Student: A tryptophan on one of lysozyme's helices sits in the middle of this site. How does our 63-residue minibinder approach it?

The target, lysozyme: MSKIIQILTYEEGYKDRPYIDTEGYPTVACGIVIGPKDASLVNYQFTVPKTVGDIWMQKMLDDKIQLMNTRPSIVAALKQCNPARADVLYSMAYQLGVDGLAAFKNTLVMISNGHFDGAAEGMLSSLWARQTPQRAKRLAQVMRSGTYDAYQGVI

The starting binder: MSADKRRVRRVEFIIRYGGKTHVLTVDFDESDRRSPEEAFDAIRSFFRKIFEEDDDLDERLIR

In silico complex, binder last:
Amino acid sequence: MSKIIQILTYEEGYKDRPYIDTEGYPTVACGIVIGPKDASLVNYQFTVPKTVGDIWMQKMLDDKIQLMNTRPSIVAALKQCNPARADVLYSMAYQLGVDGLAAFKNTLVMISNGHFDGAAEGMLSSLWARQTPQRAKRLAQVMRSGTYDAYQGVI
Amino acid sequence: MSADKRRVRRVEFIIRYGGKTHVLTVDFDESDRRSPEEAFDAIRSFFRKIFEEDDDLDERLIR
Repeated sequence: MSKIIQILTYEEGYKDRPYIDTEGYPTVACGIVIGPKDASLVNYQFTVPKTVGDIWMQKMLDDKIQLMNTRPSIVAALKQCNPARADVLYSMAYQLGVDGLAAFKNTLVMISNGHFDGAAEGMLSSLWARQTPQRAKRLAQVMRSGTYDAYQGVI
Repeated sequence: MSADKRRVRRVEFIIRYGGKTHVLTVDFDESDRRSPEEAFDAIRSFFRKIFEEDDDLDERLIR
């Protein structure tokens, strides 16, 4: 039912060697930060096989989910979500951190009341949506529709 | 049909940080369901020890 691993694999991509992300952080696998900002990649000599990287992503996601379950506003929103809408919240927590997701207070309230069109609009008017507009558009469509249609053919 | 031997891969992580060179060697067998989990546990411990004092690192870094 949940497709969160396929969504994160699509949205984050997979790089088996260290690279510098768009914010200047050394990164590997499915968007995993491996050191401080502006680190030199010559200091990071390794390759992460995909099967290990998939475990890494799942473990980070599990840790994020446990932390999400300690936040009443996120729990209330998750209670109103089918699997597709829950995956939106999981994807946002992976990308932004749990505190970053929790900062979407009005959006989370709208979700907890079943107002999914309003929640999708809140997602699209954020700084996050300006920084990653195509990802935000896909996730907002999942939130609005409760389906994975925005990912059809890519997951 | 000849018998095929499973191949254990050896993966080496070399990280230079804090004036030290940190090395982890992990043996990895993709055909063993437990091998990726064990490799990840070793990698998590390795990164945790390297960065345990740096509170300003991105929360996506495992510790």

Tutor: A binder helix covers that tryptophan, W56, a strand pairs with the target's N43 and Q45, and the tail lies along its V33 to P36. All structures and binding effects here are computed, with nothing measured.

Student: The first trial combines A39I and R60T. Binder A39 grazes target V52, while R60 forms a salt bridge with target D21 and rests on V33. Which way does this push binding?

Tutor: Sharply downward, in the prediction. No reliable pose emerges. Losing the charge or crowding the helix could each be responsible.

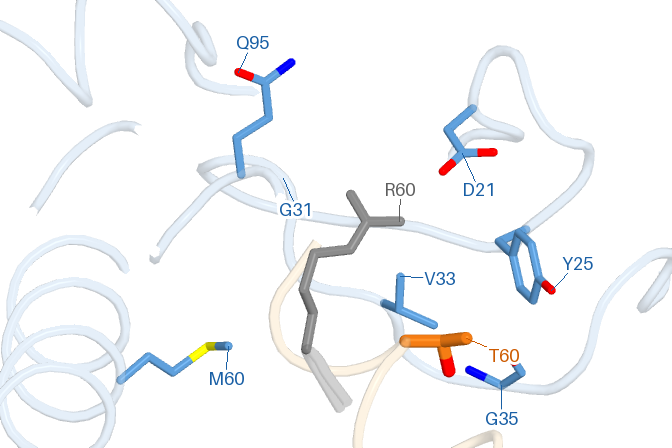
R60T is overlaid on the earlier pose near target D21 and V33, with the old side chain gray, the new one orange and target residues blue. Only one of the repeated predictions is pictured each time, with dashes for its possible hydrogen bonds; the description keeps to bonds found in a majority of the models.

Student: V11L and L57V alter residues touching target P49 and P36, respectively. How does this variant rank against the start?

Tutor: It is predicted to be stronger and becomes the current lead. L11 still meets P49, while V57 only brushes target G35 and P36. The longer leucine may fit better, but neither mutation is isolated.

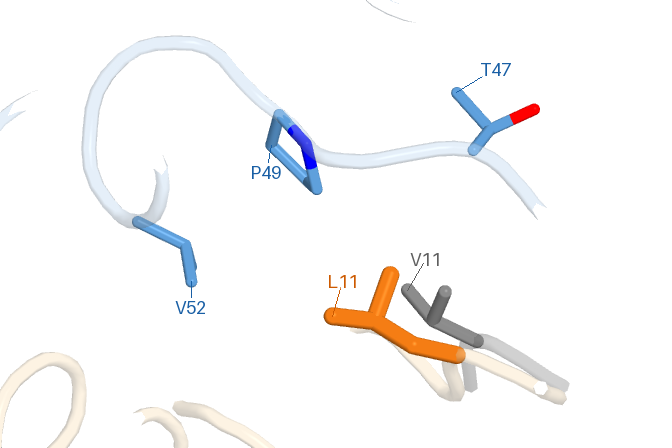
V11L is shown beside target T47, P49 and V52.

Student: Binder Y17 lies against target P36. What is the expected effect of Y17Q?

Tutor: Much weaker binding is expected, with no dependable pose. Aromatic rings stack well on proline, and flexible, polar glutamine probably cannot replace that surface.

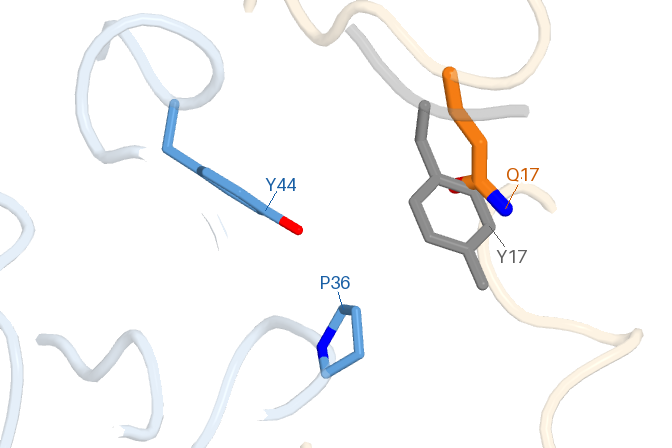
Y17Q is overlaid on the earlier pose near target P36 and Y44.

Student: Take R16N with R60L. R16 pairs backbones with target N43, packs against it and hydrogen-bonds to V42's backbone. R60 now touches target M60 and bonds to the backbones of G31 and Y94. Would the pair be better or worse?

Tutor: Far worse, as modelled, and the binder finds no convincing placement. Both long, charged side chains go at once, so their effects cannot be separated.

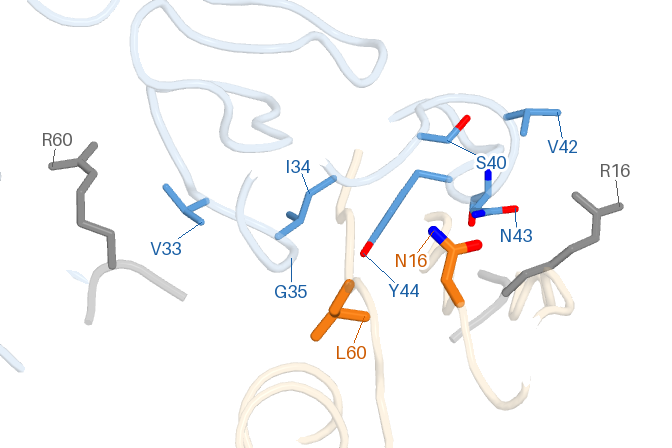
R60L and R16N are overlaid on the earlier pose near target V33, V42 and N43.

Student: Binder P36 skims target T51 and I55. Where do P36G and R60H, which replaces that same arginine, send binding?

Tutor: Downward, by prediction. G36 hardly reaches I55, and H60 rests on target V33 without arginine's hydrogen bonds, though binder D56 gains one to target Y25. Histidine may be too short, or glycine may loosen the helix.

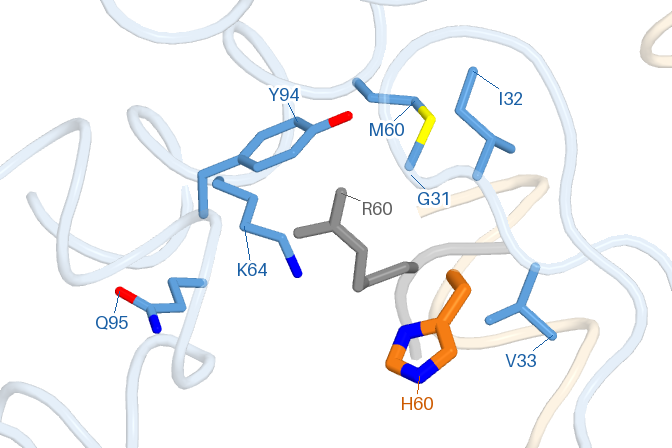
R60H is shown among target G31, V33, M60 and Y94.

Student: Binder F51 covers target I34 and G35, and D58 touches target V33. How does F51L with D58G compare with the current lead?

Tutor: The lead is predicted to bind far more strongly, and the variant has no trustworthy pose. Removing the ring could cost packing, while glycine could make the tail too mobile.

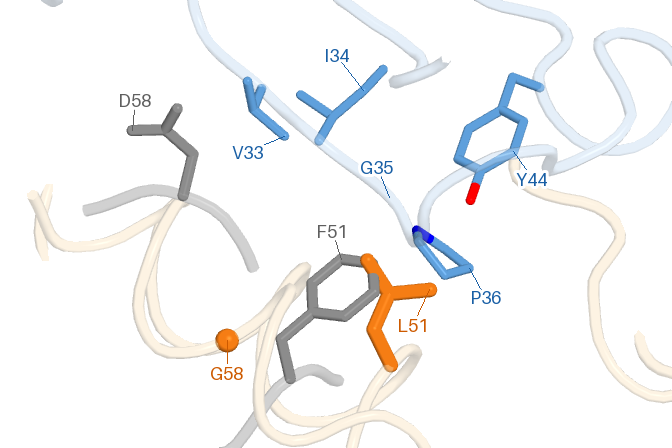
F51L and D58G are shown near target V33, I34 and G35.

Student: What should I expect from R60A alone, given arginine's bonds to the target's G31 and Y94 backbones?

Tutor: A large loss of predicted binding, without a settled pose. This isolates position 60, where alanine presumably lacks the reach and polar end to anchor the tail.

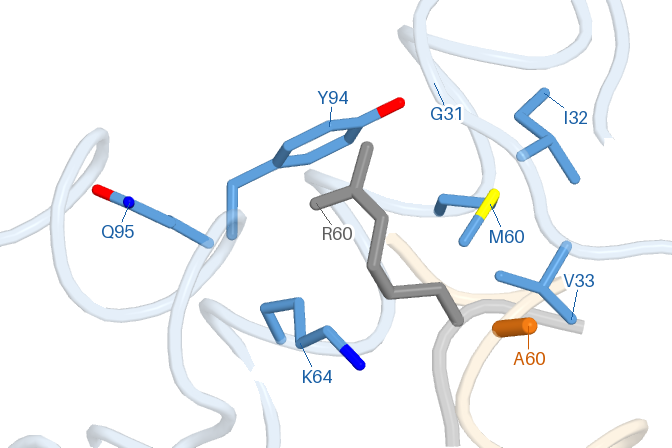
R60A is overlaid on the earlier pose near target G31, M60 and Y94.

Student: Binder F40 sits on target I55, W56 and K59. Would F40V help or hurt?

Tutor: It helps in the prediction and joins the current lead. Valine keeps those partners and adds target V52. Binder L11 also reaches V52, P36 meets target I55, and D41 forms a salt bridge with target K59, although F28 and E37 lose some packing. The smaller side chain probably lets the helices settle together.

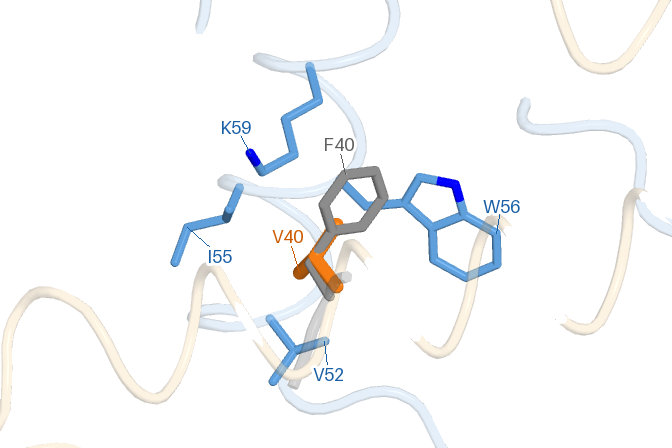
F40V is shown against target V52, I55, W56 and K59.

Student: Binder R9 touches target P49, and L11 touches P49 and V52. In which direction do R9A and L11I move binding?

Tutor: The computed direction is down. I11 keeps both partners, but A9 has no lasting contact, and binder F51 leaves target Y44. Reduced cover over P49 or isoleucine's different branching might explain it.

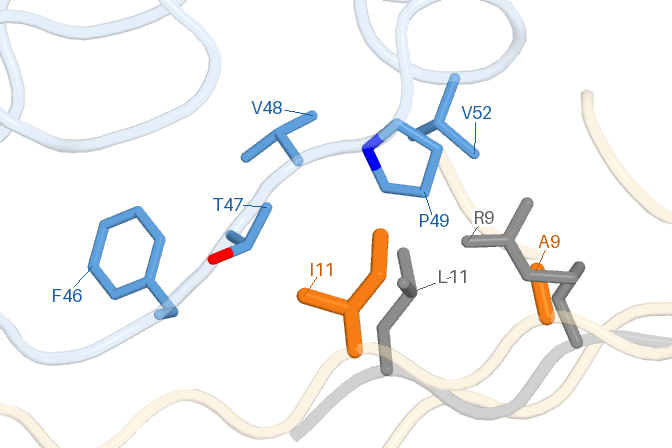
L11I and R9A are shown near target P49 and V52.

Student: Binder I15 nestles against target Y44 and F46. Which binds more strongly, I15T or the current lead?

Tutor: The lead, by a wide predicted margin. Threonine retains only Y44 and the pose moves, breaking binder R16's backbone pairing with target N43, among other contacts. Hydrophobic packing on F46 apparently helps hold the strand in place.

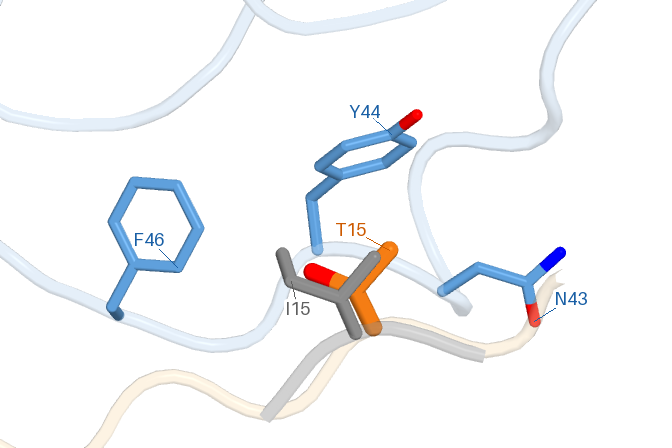
I15T is shown beside target N43, Y44 and F46.

Student: Next door, I14 pairs backbones with target Q45. What is I14F expected to do?

Tutor: Essentially nothing to predicted binding, so it is not kept. The pairing survives. Strand side chains alternate faces, so this one probably points away from the patch I15 fills.

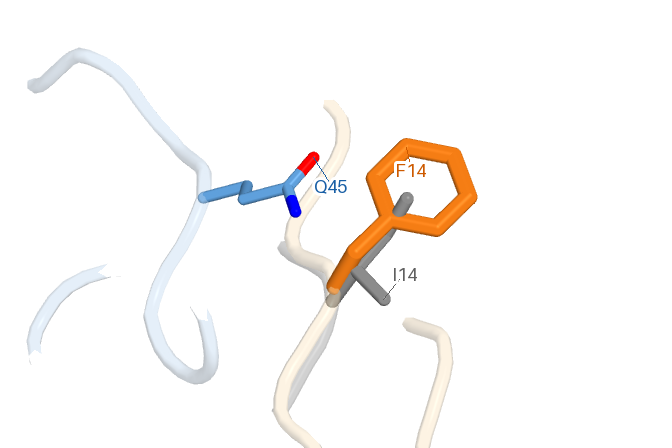
I14F is shown beside target Q45.

Student: Suppose we combine V40W and F51V. V40 contacts target V52, I55, W56 and K59, while F51 now contacts target G35, P36 and Y44. Better or worse?

Tutor: Much worse by prediction, with no credible pose. Tryptophan may crowd a spot that favors valine over phenylalanine, and valine at 51 may leave a gap. Either could suffice.

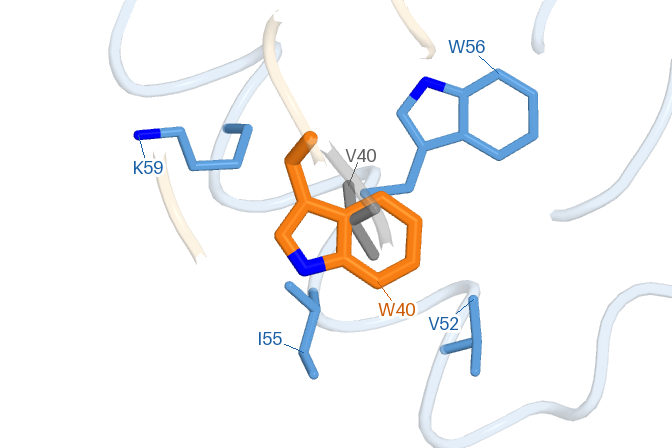
V40W is shown near target V52, I55, W56 and K59.

Student: In the current lead, R60 forms a salt bridge with target E23 and lies on Y25 and V33. Which way does R60K push binding?

Tutor: Predicted binding stays put, and we keep arginine. Lysine holds Y25 and V33 without the salt bridge. Length and positive charge may matter more than any particular acidic partner.

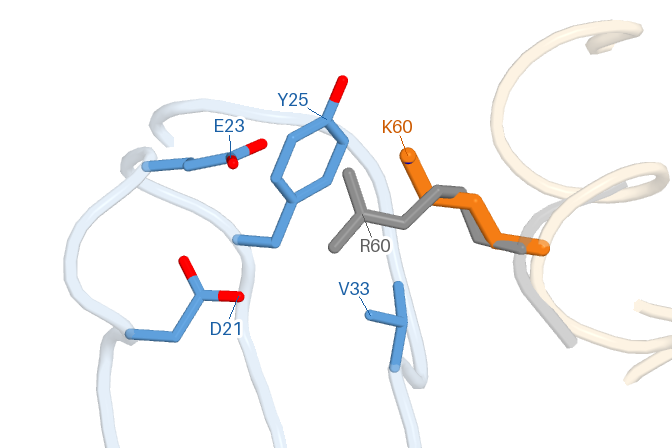
R60K is shown near target E23, Y25 and V33.

Student: Binder P36 now rests on target I55. How does P36L rank?

Tutor: It is predicted to be stronger and becomes the current lead. Leucine touches target V52 as well as I55, while binder E30 and R33 gain packing on target T51 and I55. It plausibly covers more of this hydrophobic helix face.

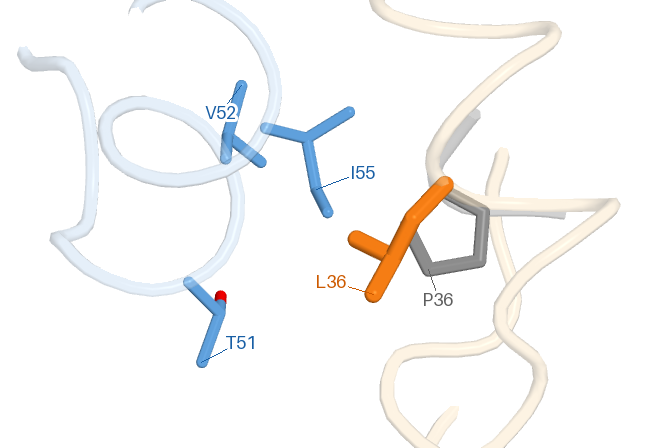
P36L is shown against target T51, V52 and I55.

Student: Binder F28 touches target V52, and L61 only grazes target V33, I34 and M60. What is expected of F28Y with L61V?

Tutor: Stronger predicted binding, so both carry forward. Y28 stays on V52, and V61 settles against target G31 and Y94. Binder E30 loses target T51, and L36 loosens from I55. A better-seated tail may outweigh those losses, though tyrosine could also contribute.

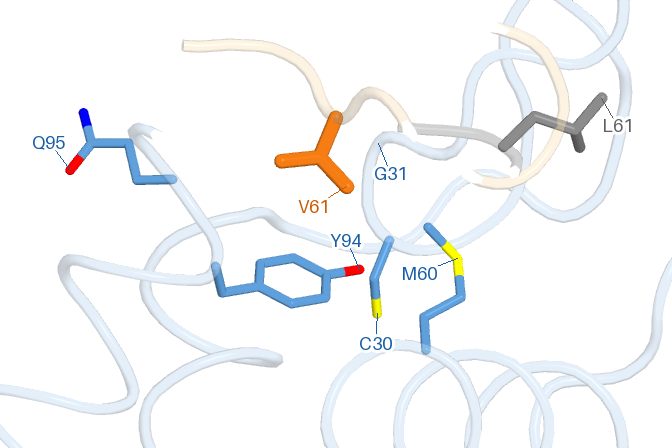
L61V is shown near target G31, M60 and Y94, with the old binder overlaid on the new pose.

Student: L36 now just skims target T51, V52 and I55. R60 has its salt bridge to target E23, packs on Y25 and V33, and pairs backbones with V33. Would L36S with R60K be better or worse?

Tutor: Neither, as modelled, so the lead stands. S36 brushes I55, while K60 moves to target G31 and Y94 and forms a salt bridge with E12. Binder E59 gains bonds to target V33 and K64, but R33 loses its bond to Q58. Gains and losses may cancel.

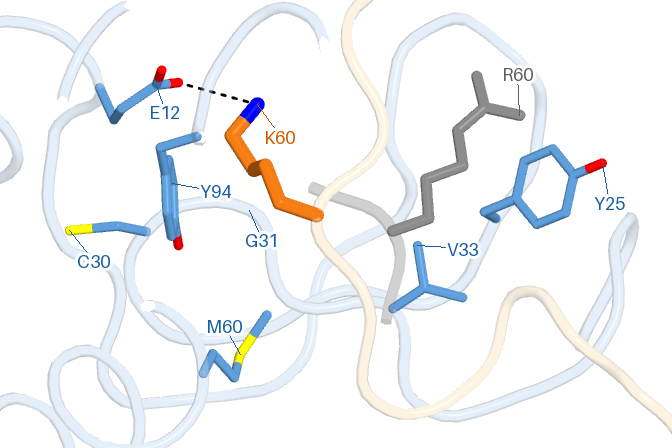
R60K is shown near target E12, G31 and Y94.

Student: I15K and V57I change the residue on target Y44 and F46 and the one now on target I34 and G35. Where does binding go?

Tutor: Steeply down, in the prediction. The pose shifts, K15 keeps only Y44, I57 has no steady partner, and binder I14's pairing with target Q45 breaks. As with I15T, a polar replacement probably suits F46 poorly, though V57I may share the blame.

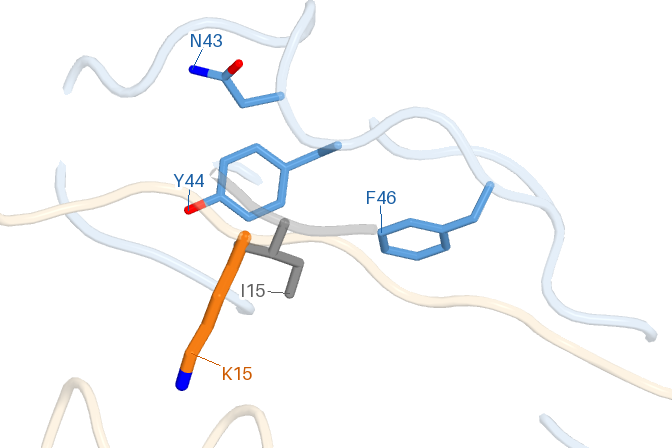
I15K is shown beside target N43, Y44 and F46.

Student: Which design comes out best overall?

Tutor: The one carrying V11L, F28Y, P36L, F40V, L57V and L61V. Its interface is confidently modelled, and its predicted binding is far stronger than the start's.

Its sequence: MSADKRRVRRLEFIIRYGGKTHVLTVDYDESDRRSLEEAVDAIRSFFRKIFEEDDDVDERVIR

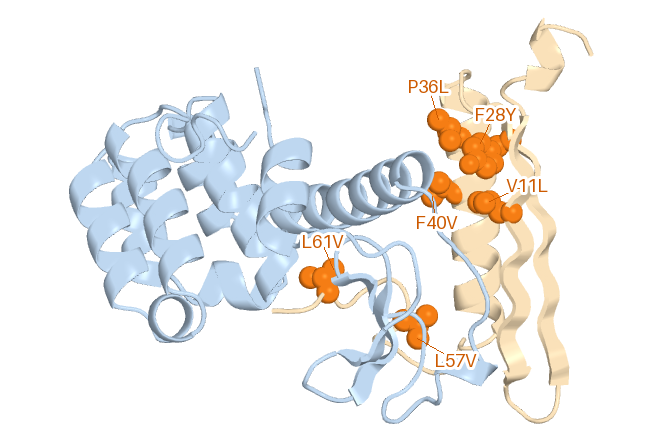
The final complex shows the target in pale blue, the binder in pale orange and the mutated side chains as orange spheres.

Student: So what does this target want from a binder?

Tutor: The predictions favor a strand paired with target N43 and Q45, with hydrophobic binder I15 on target Y44 and F46 and aromatic Y17 on target P36. Position 14 tolerates a larger side chain.

On the target's helix, they favor compact valine at binder position 40. Binder I43 and F47 cover target W56, flanked by salt bridges from D41 to target K59 and from R44 and R48 to target D63, though these positions are never varied. Leucine beats proline at binder position 36, but serine later proves comparable alongside R60K.

In the tail, they favor arginine or lysine at position 60, within reach of the target's acids and backbone. L11, Y28, V57 and V61 have support only from paired mutations, as does keeping the ring at 51. The changes to avoid are a polar residue at 15, loss of the ring at 17, a short or uncharged residue at 60 and, probably, bulk at 40.